Researcher: This site on the KTSC domain-containing protein from Nakamurella panacisegetis mixes greasy phenylalanines with charged arginine, glutamate and lysine side chains. How does an antibody cover the first while accommodating the second?

The target sequence: MLPAMQRHRVVSTTVASVGYDDRTAVLQIEFVQGQVYEYFMVPASVFHGLMKAASPGRFFGEFIRDKFRFRAL

The starting antibody Fv, numbered sequentially along each chain: VH: EVQLQQSGPGLVKPSQTLSLTCAISGDSISADLTTWNWIRQSPSRGLEWLGRTFYLGVWFNDYAVSVKSRITINPDTSKNQFSLQLNSVTPEDTAVYYCARIHFQTTGPNPWKVTMVWGQGTMVTVSS VL: QAVVTQPASVSGSPGQSITISCTGTSSDIGDYDYISWYQQHPGKAPKLIIYEVSERPSGISYRFSGSKSGNTASLTISGLQAEDEANYYCSSKGKERSFGGGTKVTVL

Backbone model:
């Protein structure tokens, strides 16, 4: 049984925390409003870009939003 | 200094494929946090974003819904250029076509910045 | 499909301030700050003058400012000059990037 994905808090007015599982290529994003979305087939380079971004919210809107299949958790 | 030079025919017959190329100097098509876009402008529909290609560990494409079934944007890393192919054109595809570089500078202490460079534009007329 | 709406034209006298509105939905404007403004003179490519609601690219005059309230973004041009006569487009990135229909600014 795989453990639940760990999310790490980030400094952003839009994004509260981010988690990524290299084995499944699944990216989890918790937004400050409380919603958590799970994005599928996300390359690790996208996750690393999000974590390096000076503005995670702007990175999300430009490179992630509506680009990957996702579900609400 | 980044410059974009467009090339391609200005006249295309209905039902054929519109093909344009944008050559990049002063930057790499694989540059981080940089997107390579096609935008067109016509009197009847104004400015329309058509799509983009970019490299973020792998190559990505984003296409506007209105043209998604007909459009292909391809990077060519060996020539440092990217292309637009729009299939099955009609007179409604008559427009000035621009390529554009959009760069998103991110640094830890610095604010997020956006810069943009446009190609010179190519008037494409779709007519018999 | 989400569409942002601009007035067709706005006019002002030299030295005055004018404001151009750009109205959309919460998914286009209200919930996100991916609003840009472009200036286009005849025969030229558009030029980015405001991004992310209110940020100016390097080299853009401080006479151009942007703001947002609810589902309406605004571009303000203060100290209107003859060279400001042009078409102005707002752009938003909802599911995809879209442009308003443009506003012709006339300097009287």
């Amino acid at each position: 049984m795989l453990p639940a994905m760990q999310r790490h808090r980030v400094v952003s007015t839009t994004v509260a925390s981010v988690g990524y599982d290299d084995r499944t290529a699944v990216l989890q994003i918790e937004f400050v409003q409380g919603q958590v979305y799970e994005y599928f087939m996300v390359p690790a380079s996208v996750f690393h870009g999000l974590m390096k971004a000076a503005s995670p919210g702007r990175f999300f809107g430009e490179f992630i939003r509506d680009k990957f299949r996702f579900r609400a958790l | 200094e980044v410059q974009l030079q467009q090339s391609g025919p200005g006249l295309v017959k209905p039902s054929q494929t519109l093909s344009l190329t944008c050559a990049i100097s002063g930057d790499s098509i694989s540059a981080d946090l940089t997107t390579w876009n096609w935008i067109r402008q016509s009197p009847s529909r104004g400015l329309e974003w058509l799509g983009r290609t970019f490299y973020l560990g792998v190559w990505f494409n984003d296409y506007a819904v209105s043209v998604k079934s007909r459009i292909t944007i391809n990077p060519d890393t060996s020539k440092n250029q990217f292309s637009l192919q729009l299939n099955s054109v009609t007179p409604e595809d008559t427009a000035v076509y621009y390529c554009a570089r959009i760069h998103f500078q991110t640094t830890g202490p610095n604010p997020w910045k956006v810069t943009m460079v446009w190609g010179q534009g190519t008037m494409v007329t779709v007519s018999s | 499909q989400a569409v942002v709406t601009q007035p067709a034209s706005v006019s002002g006298s030299p030295g005055q301030s004018i404001t151009i509105s750009c109205t959309g939905t919460s998914s286009d404007i209200g919930d996100y700050d991916y609003i840009s403004w472009y200036q286009q003179h005849p025969g030229k490519a558009p030029k980015l003058i405001i991004y992310e609601v209110s940020e100016r690219p390097s080299g853009i005059s401080y006479r151009f400012s942007g703001s947002k309230s609810g589902n309406t973004a605004s571009l303000t041009i203060s100290g209107l000059q003859a060279e400001d006569e042009a078409n102005y487009y707002c752009s938003s990135k909802g599911k995809e990037r879209s442009f308003g229909g443009g506003t012709k600014v006339t300097v009287l």

Modeller: All structures here are computer models, and the binding effects are predicted from them, not measured. Initially, the heavy chain covers the target's helical Phe59 and Phe63, while the light chain reaches its Arg58 and Arg65.

Researcher: Does mutating light-chain tyrosine 32 to threonine enhance binding?

Modeller: Yes, it is predicted to, and this design becomes the current lead. Tyr32, in CDR-L1, rests against target Arg65, whereas threonine makes no lasting contact. Light-chain Lys93 also loses hydrogen bonds to target Gly61 and Arg65, so the contacts don't explain the gain.

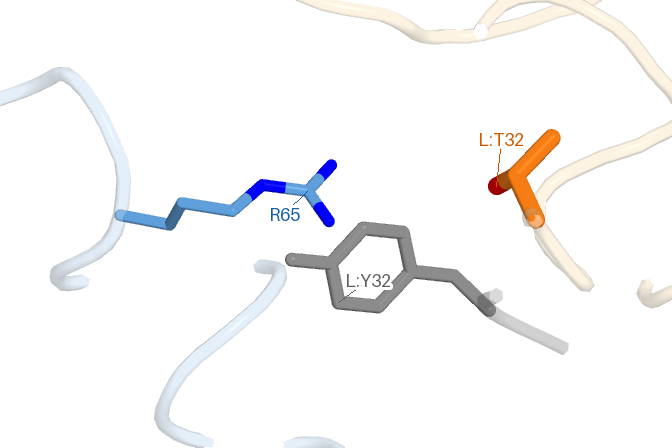
Light-chain tyrosine 32 to threonine beside target Arg65, with the old side chain gray, the new one orange and target residues blue. In every panel, a dashed line is a polar contact in that particular model; the description keeps to bonds found in a majority of the models.

Researcher: How would you characterise heavy-chain phenylalanine 54 to leucine?

Modeller: Predicted binding is impaired. This CDR-H2 ring touches target Phe63 and Lys67; leucine keeps only Phe63, and neighbouring heavy-chain residues lose contacts with target Pro43, Val46 and Phe59. A flat ring may support this loop better.

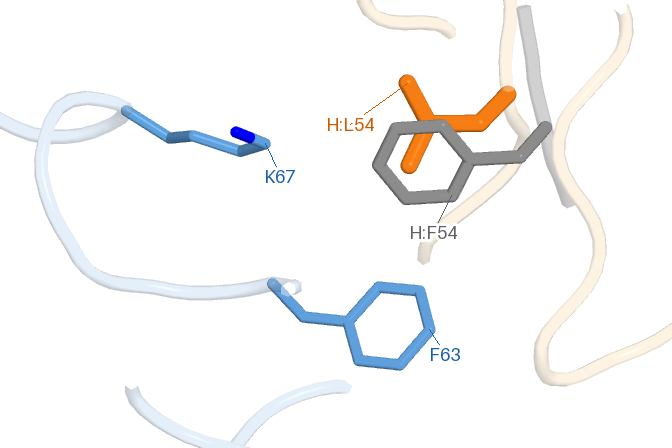
Heavy-chain phenylalanine 54 to leucine, with target Phe63 and Lys67.

Researcher: Is the heavy-chain tryptophan 112 to tyrosine design stronger than the current lead?

Modeller: No, it is predicted to be far weaker. Trp112, in CDR-H3, spans target Arg58, Phe59 and Glu62. Tyrosine yields no reliable model of the complex, perhaps because one ring cannot cover that much surface.

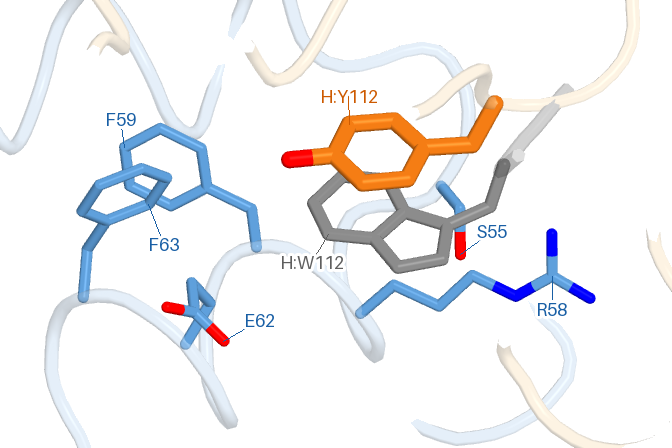
Heavy-chain tryptophan 112 to tyrosine, with target Ser55, Arg58, Phe59, Glu62 and Phe63.

Researcher: Should I expect binding to change with heavy-chain phenylalanine 54 to leucine and tryptophan 112 to glutamate, plus light-chain glycine 94 to glutamine?

Modeller: Expect a large change for the worse, with no dependable binding arrangement. Both heavy-chain rings go, as does the CDR-L3 glycine whose backbone hydrogen-bonds to target Arg65. Their individual effects cannot be separated here.

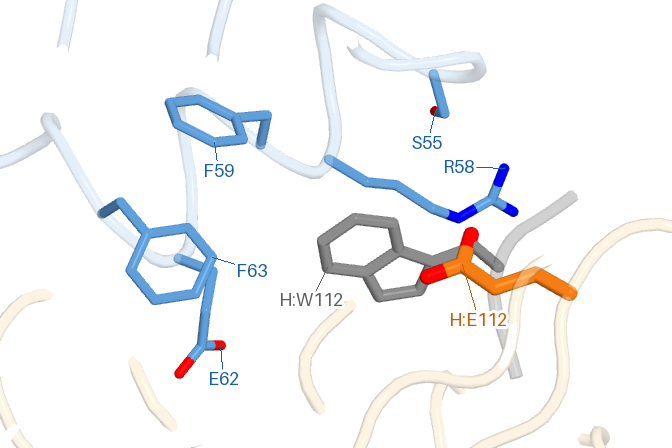
Heavy-chain tryptophan 112 to glutamate, overlaid on the earlier pose, with target Ser55, Arg58, Phe59, Glu62 and Phe63.

Researcher: How would you classify heavy-chain threonine 106 to leucine?

Modeller: As affinity-reducing, in the prediction. This CDR-H3 threonine only grazes target Ala54. Leucine reaches target Ala53 and Phe59, but heavy-chain Asn61 loses its hydrogen bond to target Lys67, and heavy-chain Arg52 nears that like charge. Extra hydrophobic contact apparently doesn't compensate.

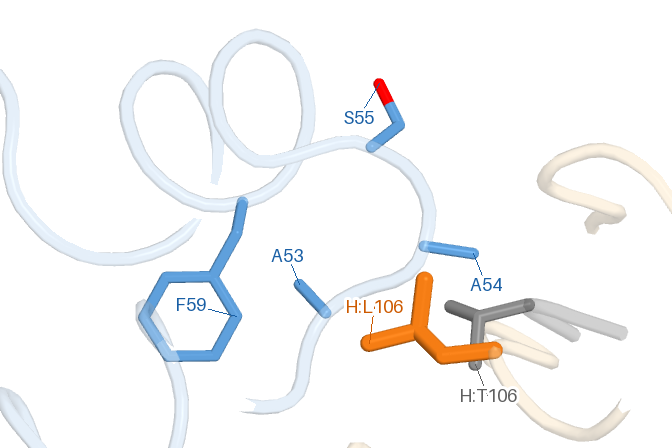
Heavy-chain threonine 106 to leucine, with target Ala53, Ala54, Ser55 and Phe59.

Researcher: With heavy-chain phenylalanine 104 to leucine, plus light-chain tyrosine 34 to glycine and glutamate 52 to proline, would binding strengthen?

Modeller: No, it is expected to weaken greatly, and the model finds no convincing fit. In the current lead, heavy-chain Phe104 covers target Glu62 and Phe63, light-chain Tyr34 meets target Arg65, and light-chain Glu52 pairs with target Arg58. Any of these losses could matter.

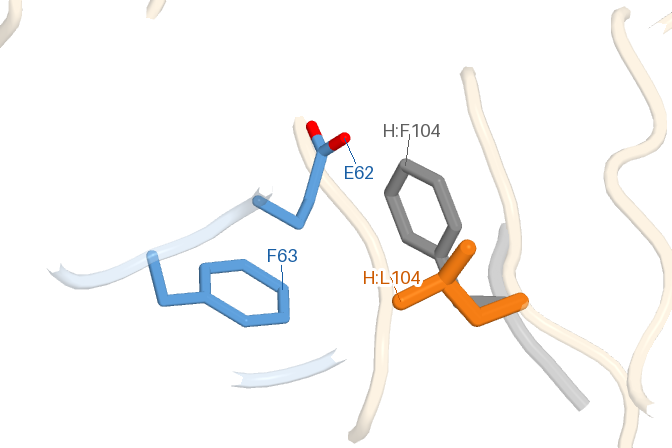
Heavy-chain phenylalanine 104 to leucine, overlaid on the earlier pose, with target Glu62 and Phe63.

Researcher: Do heavy-chain threonine 35 to tyrosine, glycine 57 to leucine and tryptophan 112 to glutamine together enhance binding?

Modeller: No, predicted binding falls sharply, leaving the antibody's placement uncertain. Thr35 and Gly57 just brush target Phe63 and Ser45, respectively. Added bulk might crowd them, though losing the tryptophan could suffice.

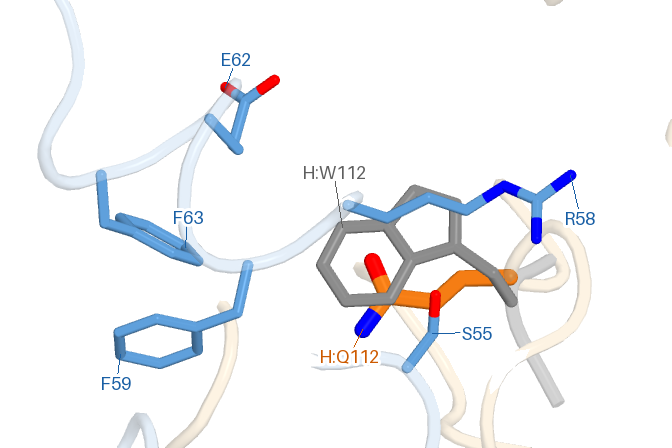
Heavy-chain tryptophan 112 to glutamine, overlaid on the earlier pose, with target Ser55, Arg58, Phe59, Glu62 and Phe63.

Researcher: What is the outcome of heavy-chain threonine 106 to valine?

Modeller: Severely impaired binding is predicted, with no trustworthy complex. Valine swaps threonine's hydroxyl for a methyl. With leucine also faring worse, this suggests a polar preference, although the faint contact with target Ala54 hardly explains so large a drop.

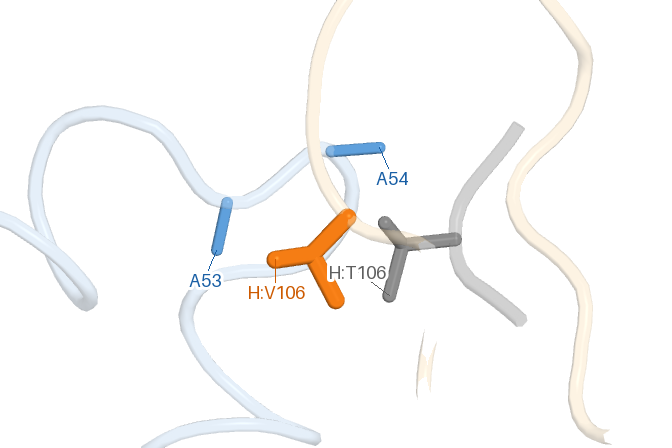
Heavy-chain threonine 106 to valine, with target Ala53 and Ala54.

Researcher: Does heavy-chain glycine 108 to proline make a stronger binder?

Modeller: No, a roughly equivalent one by prediction, so the current lead stays. Neither residue holds a target contact from this CDR-H3 position. Heavy-chain Thr106 and Trp112 gain contacts with target Ala54 and Ser55, while heavy-chain Val58 leaves target Pro43.

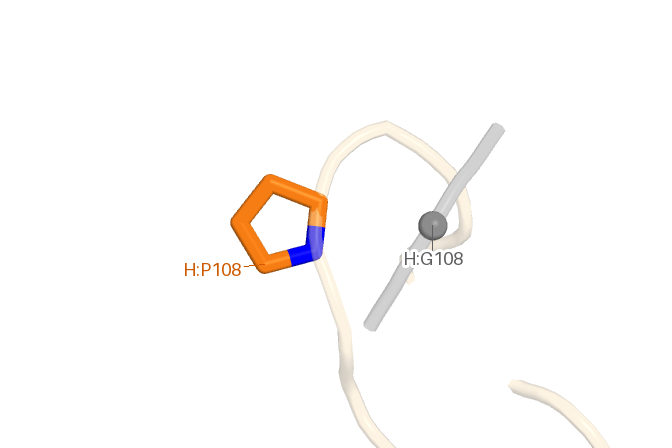
Heavy-chain glycine 108 to proline, with no target residue close enough to draw.

Researcher: Would heavy-chain phenylalanine 54 to valine, leucine 56 to phenylalanine and phenylalanine 104 to tyrosine leave binding intact or change it?

Modeller: They are predicted to change it greatly for the worse, and no credible arrangement emerges. All three original residues touch target Phe63, so reshaping them together may spoil the fit around that ring.

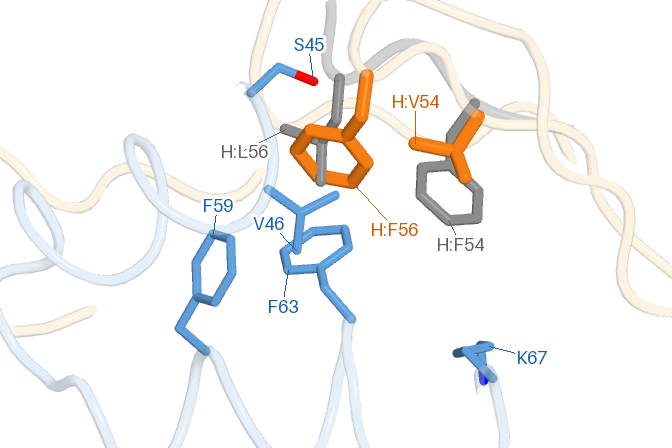
Heavy-chain leucine 56 to phenylalanine and phenylalanine 54 to valine, with target Ser45, Val46, Phe59, Phe63 and Lys67.

Researcher: Is heavy-chain phenylalanine 54 to tyrosine affinity-enhancing, affinity-reducing or neutral?

Modeller: Strongly affinity-enhancing, as modelled, and it becomes the current lead. Like leucine, tyrosine keeps target Phe63 and loses Lys67, so that lysine contact seems dispensable. Heavy-chain Thr35, Pro111 and Trp112 gain packing on target Phe63, Ala54 and Ser55, respectively. The ring may help seat the loops, but no hydrogen bond to the target accounts for the hydroxyl's benefit.

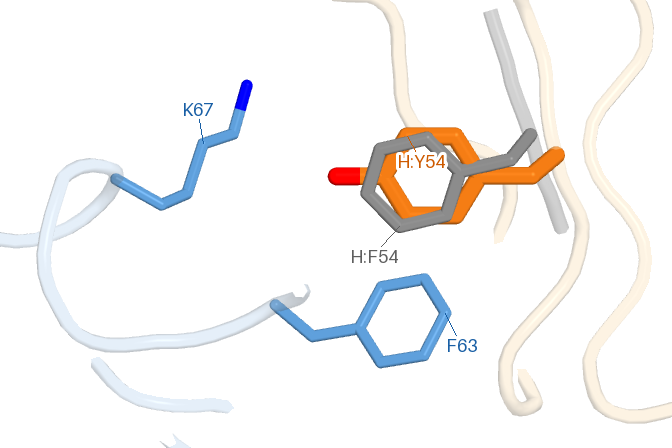
Heavy-chain phenylalanine 54 to tyrosine, with target Phe63 and Lys67.

Researcher: If the antibody carried heavy-chain leucine 56 to methionine, would binding get stronger?

Modeller: No, it is predicted to weaken. Methionine keeps the backbone hydrogen bond to target Ser45 and the Phe63 contact, adding Val46 and Phe59. However, heavy-chain Asp32 loses its salt bridge to target Lys52, and heavy-chain Val58 leaves target Pro43. The longer side chain may displace its neighbours.

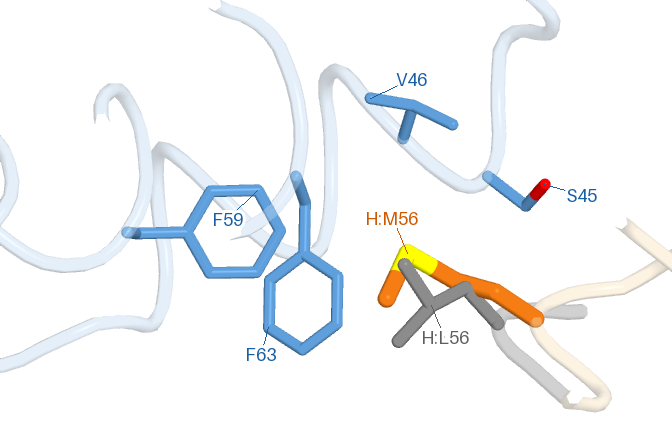
Heavy-chain leucine 56 to methionine, with target Ser45, Val46, Phe59 and Phe63.

Researcher: Is binding enhanced by heavy-chain aspartate 32 to proline, arginine 52 to tyrosine and tyrosine 54 to isoleucine?

Modeller: No, it drops steeply in the prediction, and the complex cannot be placed reliably. The mutations remove salt bridges to target Lys52 and Glu62 and a ring against target Phe63, all at once.

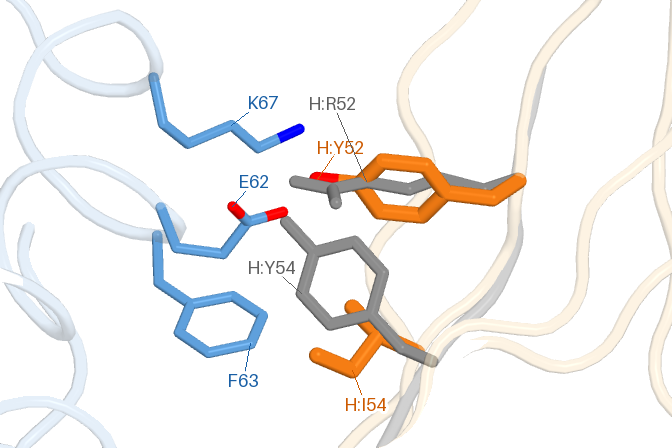
Heavy-chain arginine 52 to tyrosine and tyrosine 54 to isoleucine, overlaid on the earlier pose, with target Glu62, Phe63 and Lys67.

Researcher: How would you characterise heavy-chain arginine 52 to asparagine?

Modeller: Predicted binding is greatly impaired. This CDR-H2 arginine forms a salt bridge with target Glu62 and hydrogen-bonds to its backbone. Asparagine does neither, presumably lacking the charge and reach. Heavy-chain Phe60 and Asn61 also let go of target Lys67.

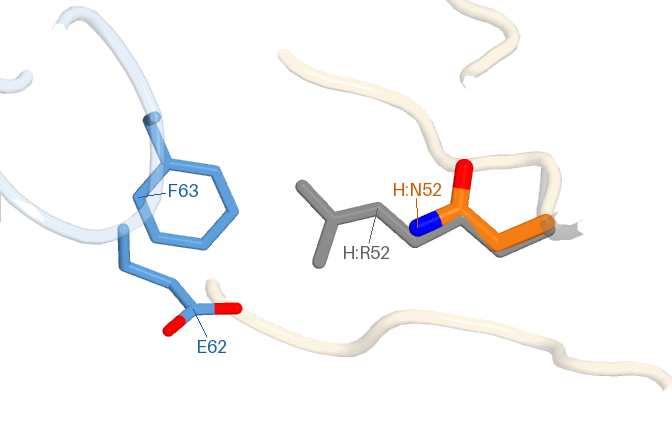
Heavy-chain arginine 52 to asparagine, with target Glu62 and Phe63.

Researcher: Do heavy-chain threonine 106 to aspartate, glycine 108 to proline and asparagine 110 to valine give a stronger binder?

Modeller: Yes, stronger by prediction, and all three enter the current lead. Where threonine scarcely met the target, Asp106 hydrogen-bonds to the backbone of its Ala54 and Ser55. Pro108 now rests on target Ala54, while position 110 still makes no stable contact. Those bonds fit a polar preference at 106, and proline alone changed little earlier, but aspartate's contribution is not isolated.

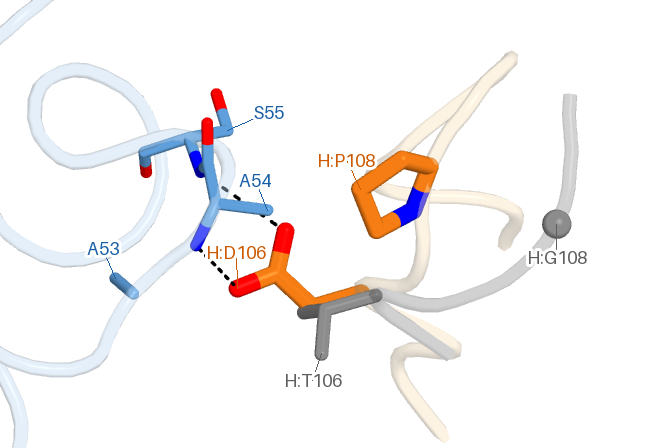
Heavy-chain threonine 106 to aspartate and glycine 108 to proline, with target Ala53, Ala54 and Ser55.

Researcher: Should light-chain aspartate 28 to asparagine leave binding intact or change it?

Modeller: Expect it to stay essentially intact, so the current lead is kept. Neither side chain engages the target from this CDR-L1 position, though light-chain Lys95 gains contact with target Asp66.

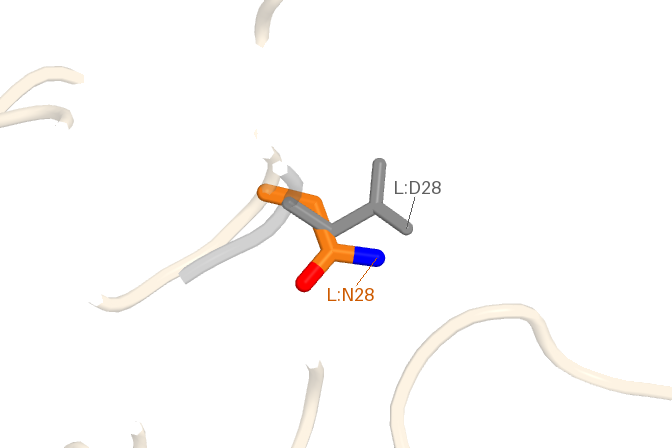
Light-chain aspartate 28 to asparagine, with no target residue close enough to draw.

Researcher: How would you classify heavy-chain phenylalanine 104 to histidine?

Modeller: As affinity-reducing, in the model. Histidine keeps target Glu62 but loses Phe63, and heavy-chain Pro111 comes away from target Ala54 and Ser55. A smaller, more polar ring probably suits this hydrophobic patch less well.

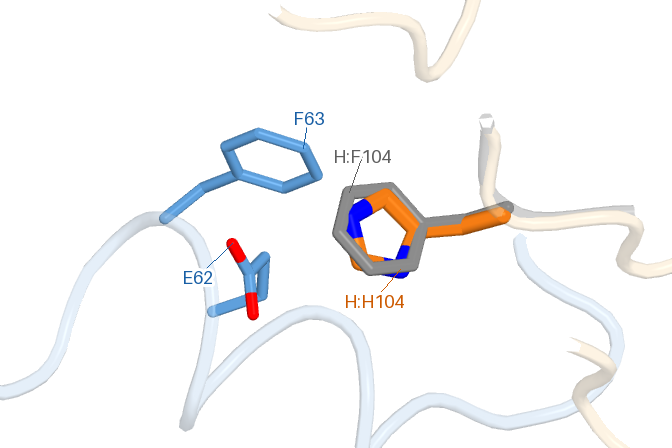
Heavy-chain phenylalanine 104 to histidine, with target Glu62 and Phe63.

Researcher: Which design comes out best overall?

Modeller: The one with light-chain Thr32 and heavy-chain Tyr54, Asp106, Pro108 and Val110. Its interface is confidently modelled, and its predicted binding far exceeds the starting design's.

Its sequence: VH: EVQLQQSGPGLVKPSQTLSLTCAISGDSISADLTTWNWIRQSPSRGLEWLGRTYYLGVWFNDYAVSVKSRITINPDTSKNQFSLQLNSVTPEDTAVYYCARIHFQDTPPVPWKVTMVWGQGTMVTVSS VL: QAVVTQPASVSGSPGQSITISCTGTSSDIGDTDYISWYQQHPGKAPKLIIYEVSERPSGISYRFSGSKSGNTASLTISGLQAEDEANYYCSSKGKERSFGGGTKVTVL

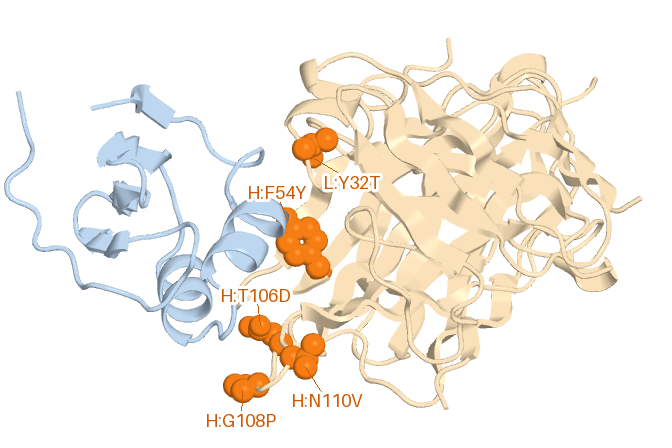
The whole final complex, target pale blue and antibody pale orange, with side chains that differ from the start as orange spheres.

Researcher: What does this target want from a binder?

Modeller: The predictions favor hydrophobic cover for target Phe59 and Phe63, using heavy-chain Trp112, Phe104, Tyr54 and Leu56. They favor a long positive side chain, heavy-chain Arg52, against target Glu62, and a small polar one at heavy-chain 106 beside the target's Ala54 and Ser55 backbone. The best design also retains light-chain Glu52 against target Arg58 and Tyr34 against target Arg65, though neither is tested alone.

They disfavor shrinking the heavy-chain rings, replacing heavy-chain Arg52, or putting methionine at heavy-chain 56 or a greasy side chain at heavy-chain 106. Extra contacts at one position can come with losses elsewhere.